This site on bacterial ribonuclease H asked a binder to satisfy several kinds of chemistry at once. Asparagines and threonines offered hydrogen bonds for which water also competes, flexible lysines carried positive charge, and a tyrosine and two tryptophans presented aromatic surface. The starting binder was a helical miniprotein of 63 residues.

Target sequence: MKKVIIYTDGACRGNGQENTIGAYGIVLMYGEHKKEIKKAFRDTTNNIMELSAVVEALSLLKEPCSIELYSDSAYVINAINQKWLDNWKKNNWKTASKSPVKNKELWEKLDELLKKHSVKFIKVKGHSDNEYNNRCDKLANEAMDEFNV

Starting binder sequence: MSEIERLAEKAAELADSGEFEAARRLVMSPENRKLYEEYSKKYPNSKAAQYLDTFFQQPSFEQ

Structure prediction before any mutation:
């Protein structure tokens, strides 16, 4: 099985309900190969960007891989490592308060991708000295900058 | 630094030290829940609101 290292980071500008812009940056590494991806979106959220980055990165892999995926997103990391995703599926996609789980479609896509690959999710502290997490942040900001030009 | 940003930072410090249940209790206290709800209506896309929102997505583990 090919061993792939992935870093993702999401970002969002604008705090209000309208005219927000968000983006993600992705770094995929396999042996000597490195691929960088950046994409910006209107009217999104940080959590959607963080989750979308993971889904996009895993979707690019054309065969089963052994993956270490680094993210600073508590949203993504908790859902996997604390078994929220597994329990949402059991509970008809409801939170403990019986509200519908946000972003269900993205979570369903991620669940299907996790069946194809062996993925270990590793938490990176946000705004750390990690070179590749910082690279993903820069890519996301570049995508947002280019989106407004 | 705003009150909501201080709450998010304190919750993150607790969670990063492995004290996730303490972080959850802090965020979900009546006073802090009200602060989060009022702030989220006005600034739903802020980093602080998005981080704090994650504490409310937890499933039930009872089956």

All structures and binding effects described here were computed, not measured. Each variant was made from, and compared with, the working design, meaning the best one up to that point.

## Variant 1: D53E

Binder D53, in helix 4, formed a salt bridge with target K102. Lengthening it to glutamate was favored by the calculation, and D53E entered the working design. E53 kept the salt bridge and also packed against the lysine, probably because the extra methylene gave it more reach.

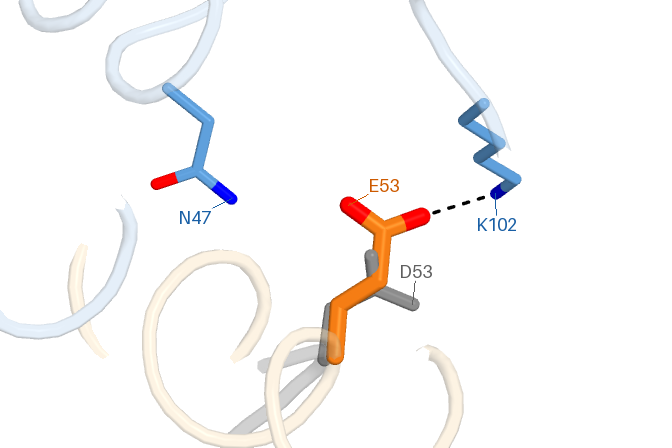
D53E near target N47 and K102, with the old side chain in gray, the new one in orange and target residues in blue. Each close-up shows one of several predicted models, with close polar atoms joined by dashes; the text follows the consensus of the predictions, so the two can differ.

## Variant 2: E53K

This mutation reversed the charge of the residue paired with target K102. The variant was predicted to bind far worse, and E53 stayed. No reliable complex emerged, but replacing a salt bridge with two neighboring positive charges was a likely cause.

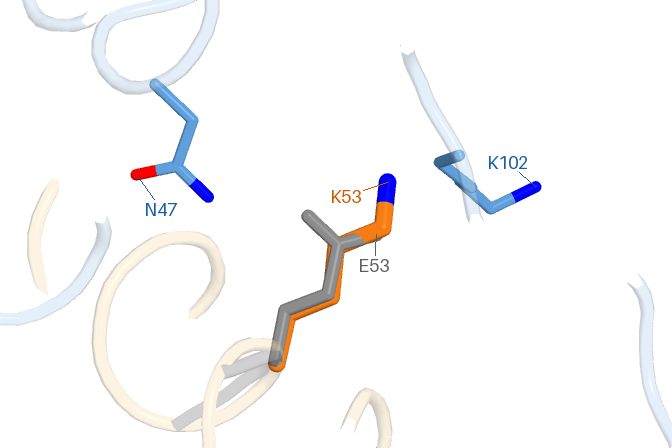
E53K beside target N47 and K102.

## Variant 3: Y43V+P59F+F61K

Three binder loop residues changed: Y43 had rested on target N15, P59 on target W84, N87 and W88, and F61 on target W84 and N87. The calculation strongly disfavored the set and could not place the binder with confidence. Disturbed packing around the tryptophans was plausible, although no single mutation could be blamed.

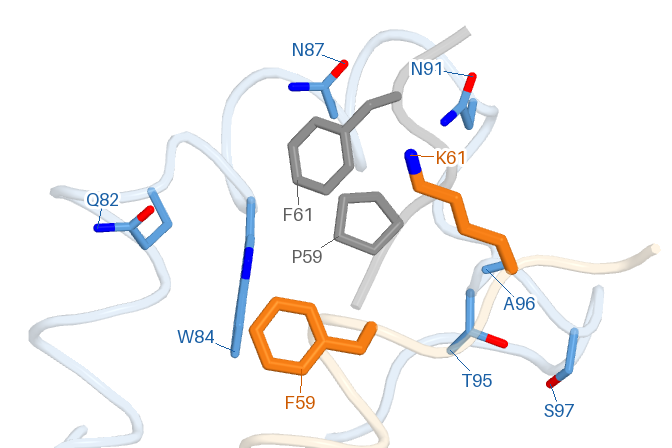
P59F and F61K, overlaid on the working design's pose, with target W84, N87 and N91 among the residues drawn.

## Variant 4: F56L

Binder F56, in helix 4, only grazed target T95. Leucine left predicted binding about the same and was not kept. L56 was equally peripheral, which probably explained the tolerance. Elsewhere, binder T54 gained a hydrogen bond to target N47, while binder Q50 lost those to target T45 and the N47 backbone.

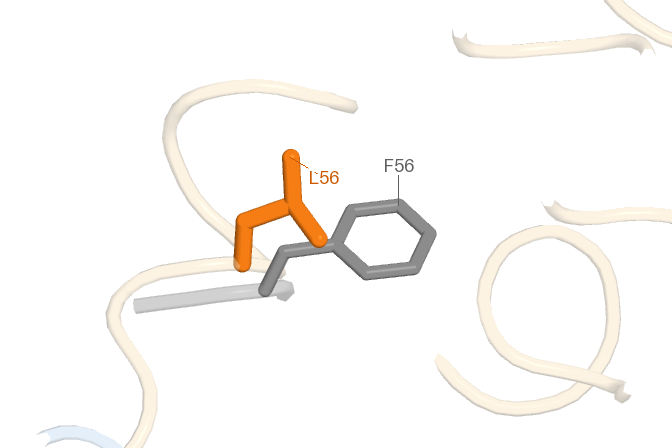
F56L, with no target residue near enough to draw.

## Variant 5: K41T

In helix 3, binder K41 made marginal contact with target Q17. The calculation was essentially indifferent to threonine, so lysine remained. T41 had no persistent target contact, suggesting that this side chain contributed little.

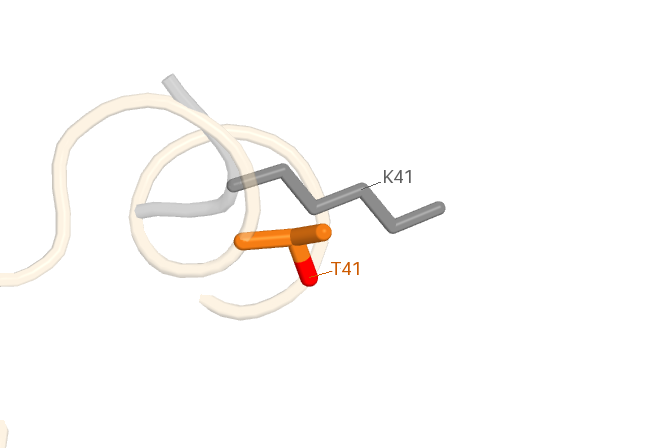
K41T, with no target residue in drawing range.

## Variant 6: D16Q+P44N+E53P

Binder D16, in helix 1, formed a salt bridge with target K123, loop residue P44 lay against target G16 and Q17, and E53 paired with target K102. Predicted binding was far worse, with no dependable pose. The variant removed both acids and put a proline, which cannot donate a backbone hydrogen bond, inside helix 4. Either could have hurt, as could the loop change.

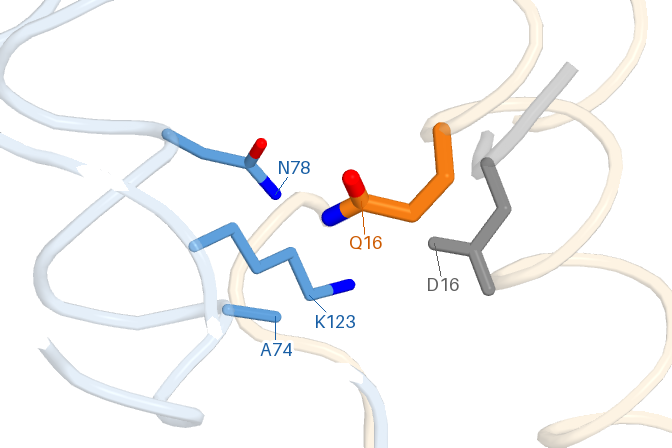
D16Q with target A74, N78 and K123.

## Variant 7: K42S

Binder K42, in helix 3, brushed target N15 and G16. Serine was predicted to bind about as well and was not adopted. S42 touched those residues and target Q17 only lightly, consistent with a position on the rim.

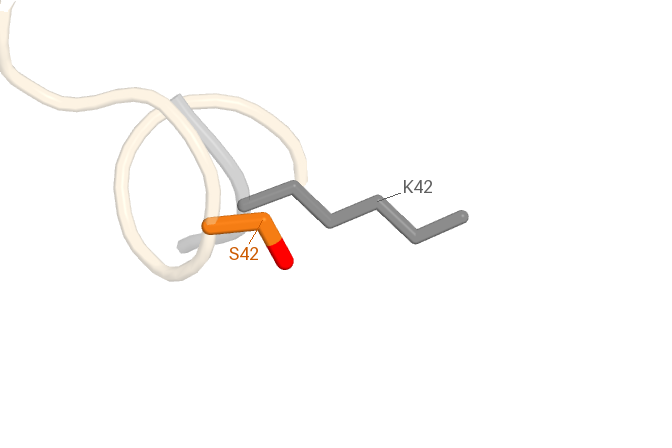
K42S, with no target residue close enough to show.

## Variant 8: P44I+Q50M+F61A

Binder Q50, in helix 4, hydrogen-bonded to target T45 and N47 and packed against target N46 and N47. In the binder's loops, P44 met target G16 and Q17, and F61 met target W84 and N87. The combination was heavily disfavored by the calculation and gave no trustworthy complex. A looser loop, altered polar contacts or lost aromatic packing might each have contributed.

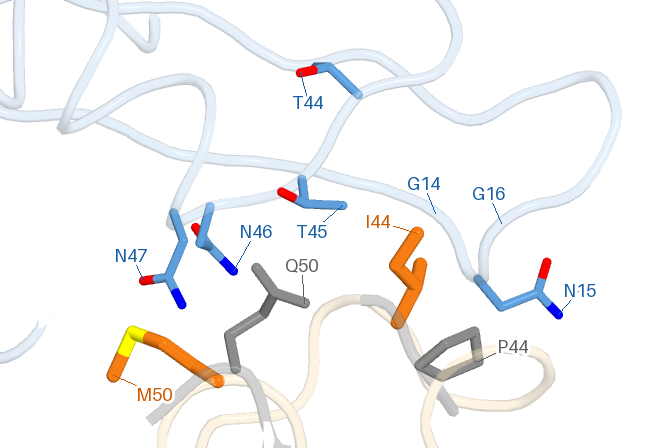
Q50M and P44I near target residues including G16, T45, N46 and N47.

## Variant 9: Q57H

Binder Q57, in helix 4, packed on target K102 and hydrogen-bonded to that residue's backbone, while its own backbone bonded to target W88. With histidine, the design was predicted to bind far worse, and its placement became uncertain. The rigid ring probably could not reproduce the reach and hydrogen-bond geometry of glutamine, which was retained.

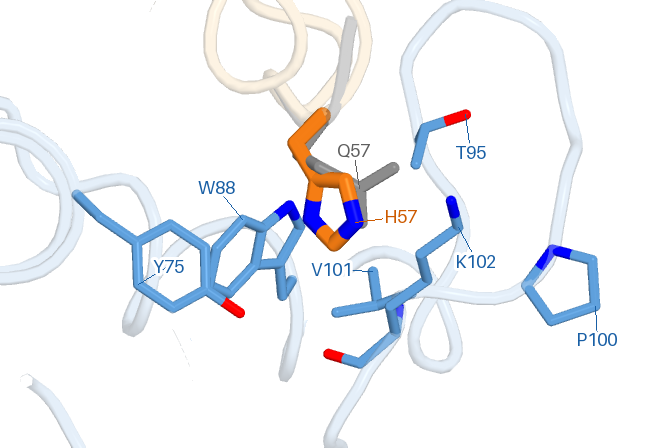
Q57H among target residues including Y75, W88, V101 and K102.

## Variant 10: P44T+Q58D+S60W

In the binder's loops, P44 contacted target G16 and Q17, Q58 lay on target W84 and shared a backbone hydrogen bond with target A96, and the S60 backbone bonded to target N91. The calculation disfavored this variant by a wide margin, leaving no reliable contacts to inspect. A carboxylate against tryptophan may have been costly, but its effect was inseparable from the added bulk and the lost proline.

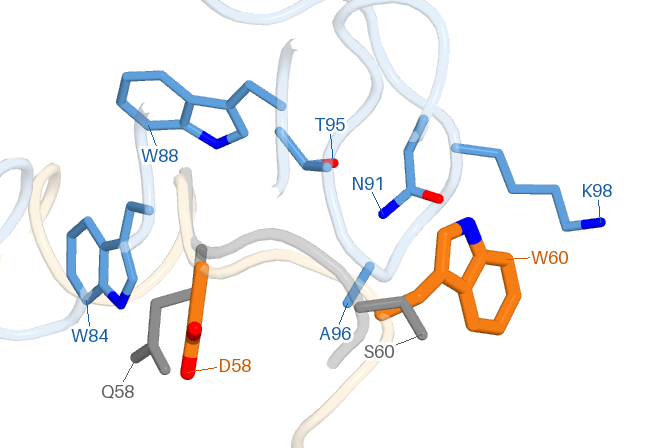
Q58D and S60W near target residues including W84, W88, N91 and A96.

## Variant 11: S60E

Here S60, whose backbone bonded to target N91, changed alone. Computed binding barely moved, and serine stayed. E60 exchanged that bond for packing on target A96 and a salt bridge with target K98. Such an ion pair, if exposed to water, may bring little net gain.

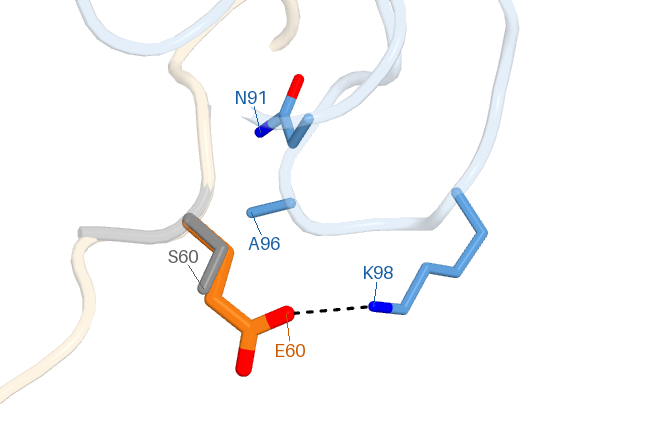
S60E with target N91, A96 and K98.

## Variant 12: D16L+P44N+Q58K

These mutations replaced the binder's acid facing target K123, its proline on target G16 and Q17, and its glutamine on target W84. The variant was predicted to bind far worse and had no credible pose. Charge at binder position 58 was again a suspect, as was the loss of P44, but neither was isolated.

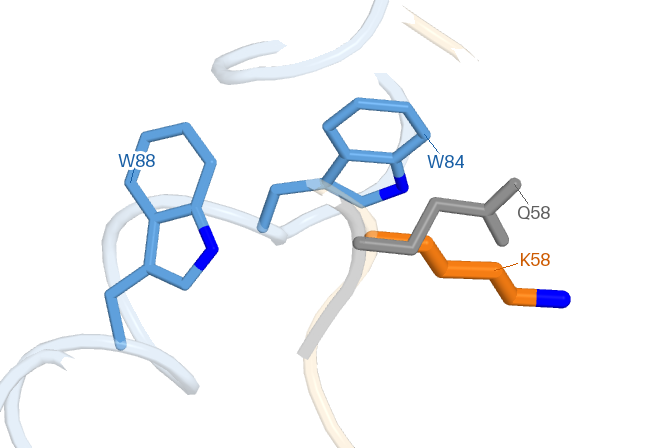
Q58K beside target W84 and W88.

## Variant 13: T54S

Binder T54, in helix 4, sat against target Y75 and W84. Removing its methyl group improved predicted binding, and T54S was carried forward. S54 kept both contacts, while binder F20 gained packing on target N78 and binder E53 lost its packing, though not its salt bridge, with target K102. The smaller side chain may have let the helix settle more comfortably on the rings.

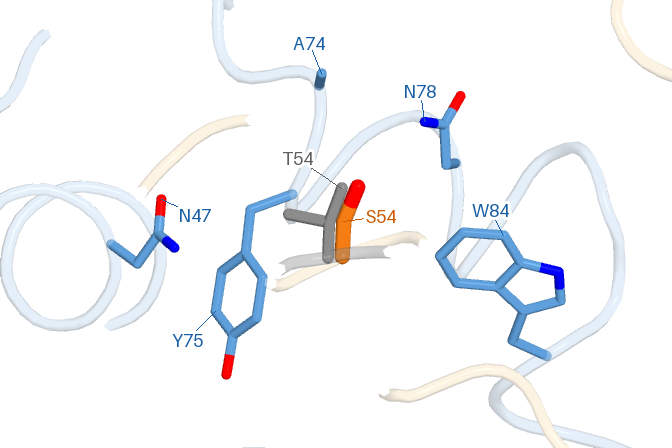
T54S with target N47, A74, Y75, N78 and W84.

## Variant 14: Q58M

Binder Q58 still packed on target W84 and made a backbone hydrogen bond with target A96. Methionine was favored by the calculation and joined the working design. M58 preserved both interactions, although the salt bridge from binder D16 to target K123 disappeared. A nonpolar thioether probably suited the indole better than an amide did.

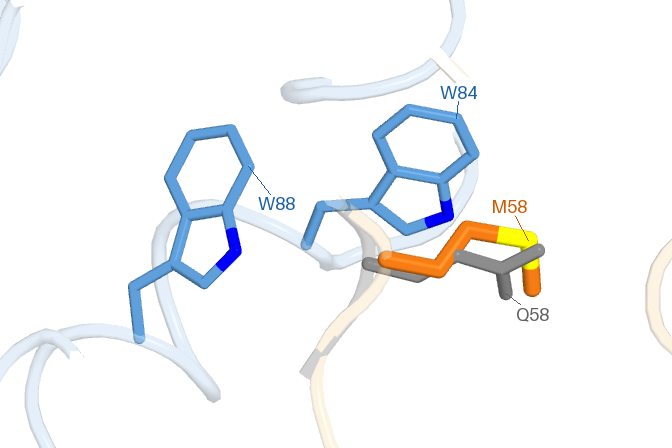
Q58M next to target W84 and W88.

## Variant 15: K42L

Binder K42 now skimmed target N15 and Q17. Leucine made no appreciable difference to predicted binding and was set aside. L42 only grazed target N15, again suggesting a peripheral position, and a new hydrogen bond from binder R24 to target S97 brought no evident benefit.

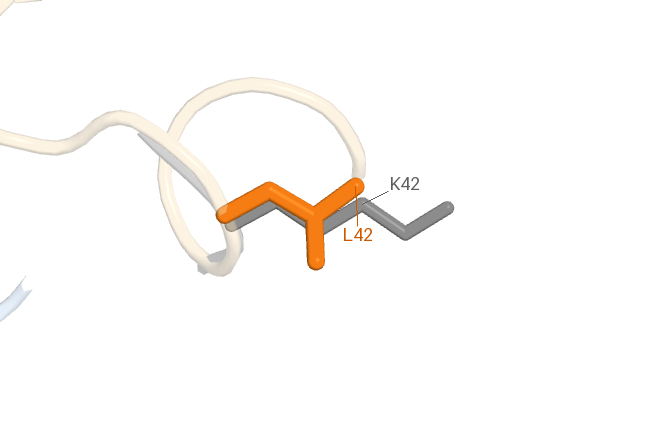
K42L, with no target residue near enough to appear.

## Variant 16: E53D

Binder E53 now hydrogen-bonded to target N47 as well as pairing with target K102. The return to aspartate was predicted to bind worse, so glutamate stayed. D53 held the salt bridge but lost the hydrogen bond, and among other shifts binder S54 came off target W84. Together with the earlier variants, this suggested that both charge and length mattered here.

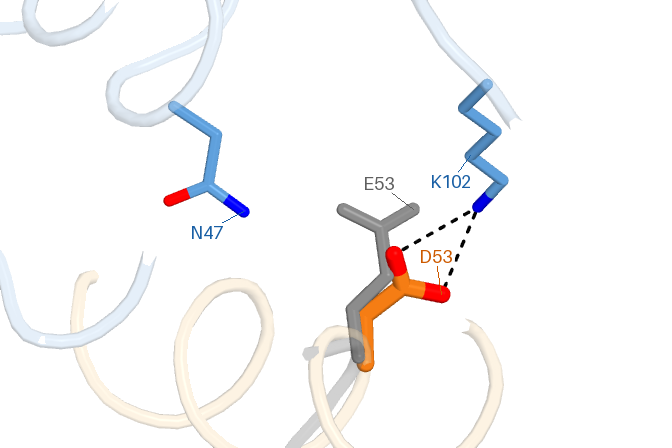
E53D with target N47 and K102.

## Variant 17: A15E+Q50G+F56Y

Binder A15, in helix 1, had no stable target contact, Q50 packed and hydrogen-bonded with target N46 and N47, and F56 brushed target T95. The variant was predicted to bind better, and all three mutations were kept.

E15 hydrogen-bonded to target N78, G50 retained only the backbone bond to target N47, and Y56 remained peripheral. Binder D16 regained its salt bridge with target K123, and binder N45 gained packing on target T20 and a backbone bond with target N46. Binder F20 lost its packing on target N78, and E53 its bond to target N47. The new glutamate may have helped anchor helix 1, or glycine may have made room for the neighboring loop, but the credit could not be divided.

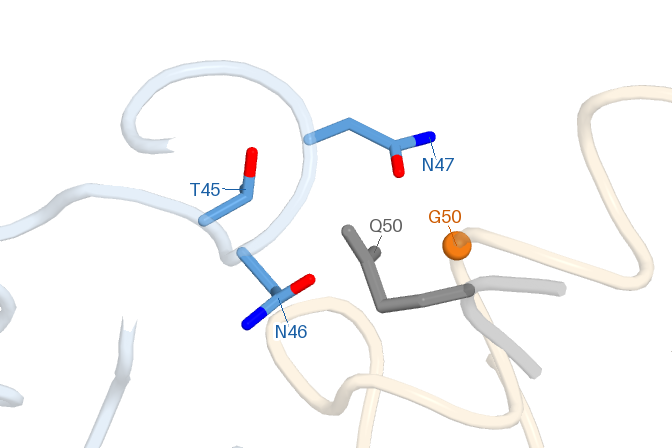
Q50G beside target T45, N46 and N47.

## Variant 18: S60D

Binder S60 by now made only glancing contact with target N87, N91 and A96. Aspartate was neither favored nor disfavored by the calculation and was not kept. D60 packed on target A96 and bonded through its backbone to target N91, so the added contacts did not explain the neutral result.

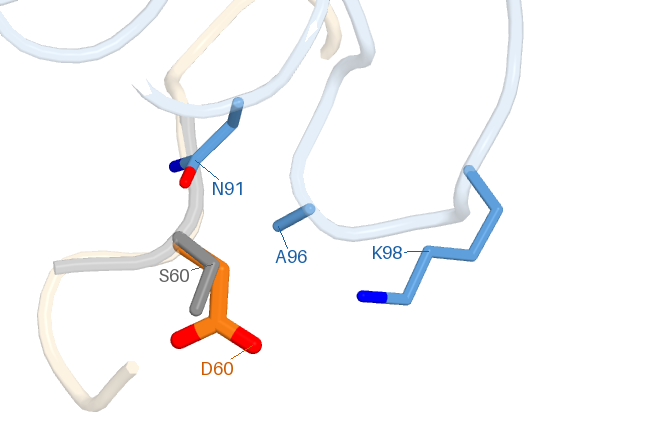
S60D near target N91, A96 and K98.

## The resulting design

The best design was variant 17, which carried A15E+Q50G+D53E+T54S+F56Y+Q58M relative to the start. It was predicted to bind far better than the starting binder, with a confidently modelled interface.

Final binder sequence: MSEIERLAEKAAELEDSGEFEAARRLVMSPENRKLYEEYSKKYPNSKAAGYLESFYQMPSFEQ

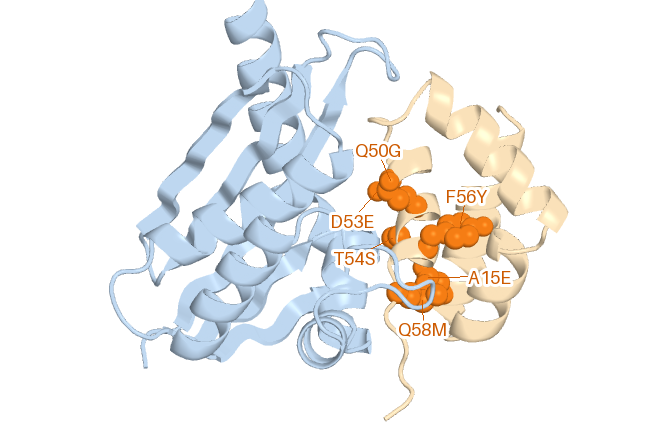
The final complex, with the target in pale blue, the binder in pale orange and side chains that differ from the start as orange spheres.

## What the target wanted

The predictions favored an interface carried by binder helix 4 and the following loop. Single mutations supported glutamate at 53 for target K102, a small serine at 54 against target Y75 and W84, glutamine at 57 for the target K102 backbone, and nonpolar methionine at 58 on target W84.

Other preferences rested on modelled contacts and combined mutations. Binder P59 and F61 covered the surface around target W84, binder Y43, P44 and N45 met the target's loops, and binder E15 and D16 offered acids to target N78 and K123. Glycine sufficed at binder position 50 in the combination tested. The substitutions tried alone at 41, 42, 56 and 60 changed little, even when they added contacts.

The calculation disfavored a shorter acid or a lysine at binder position 53, and histidine at 57. Every combination that replaced P44, P59 or F61, put a charge at 58 or introduced proline into helix 4 was also predicted to bind far worse, which argued for avoiding those changes even though their individual costs remained unknown.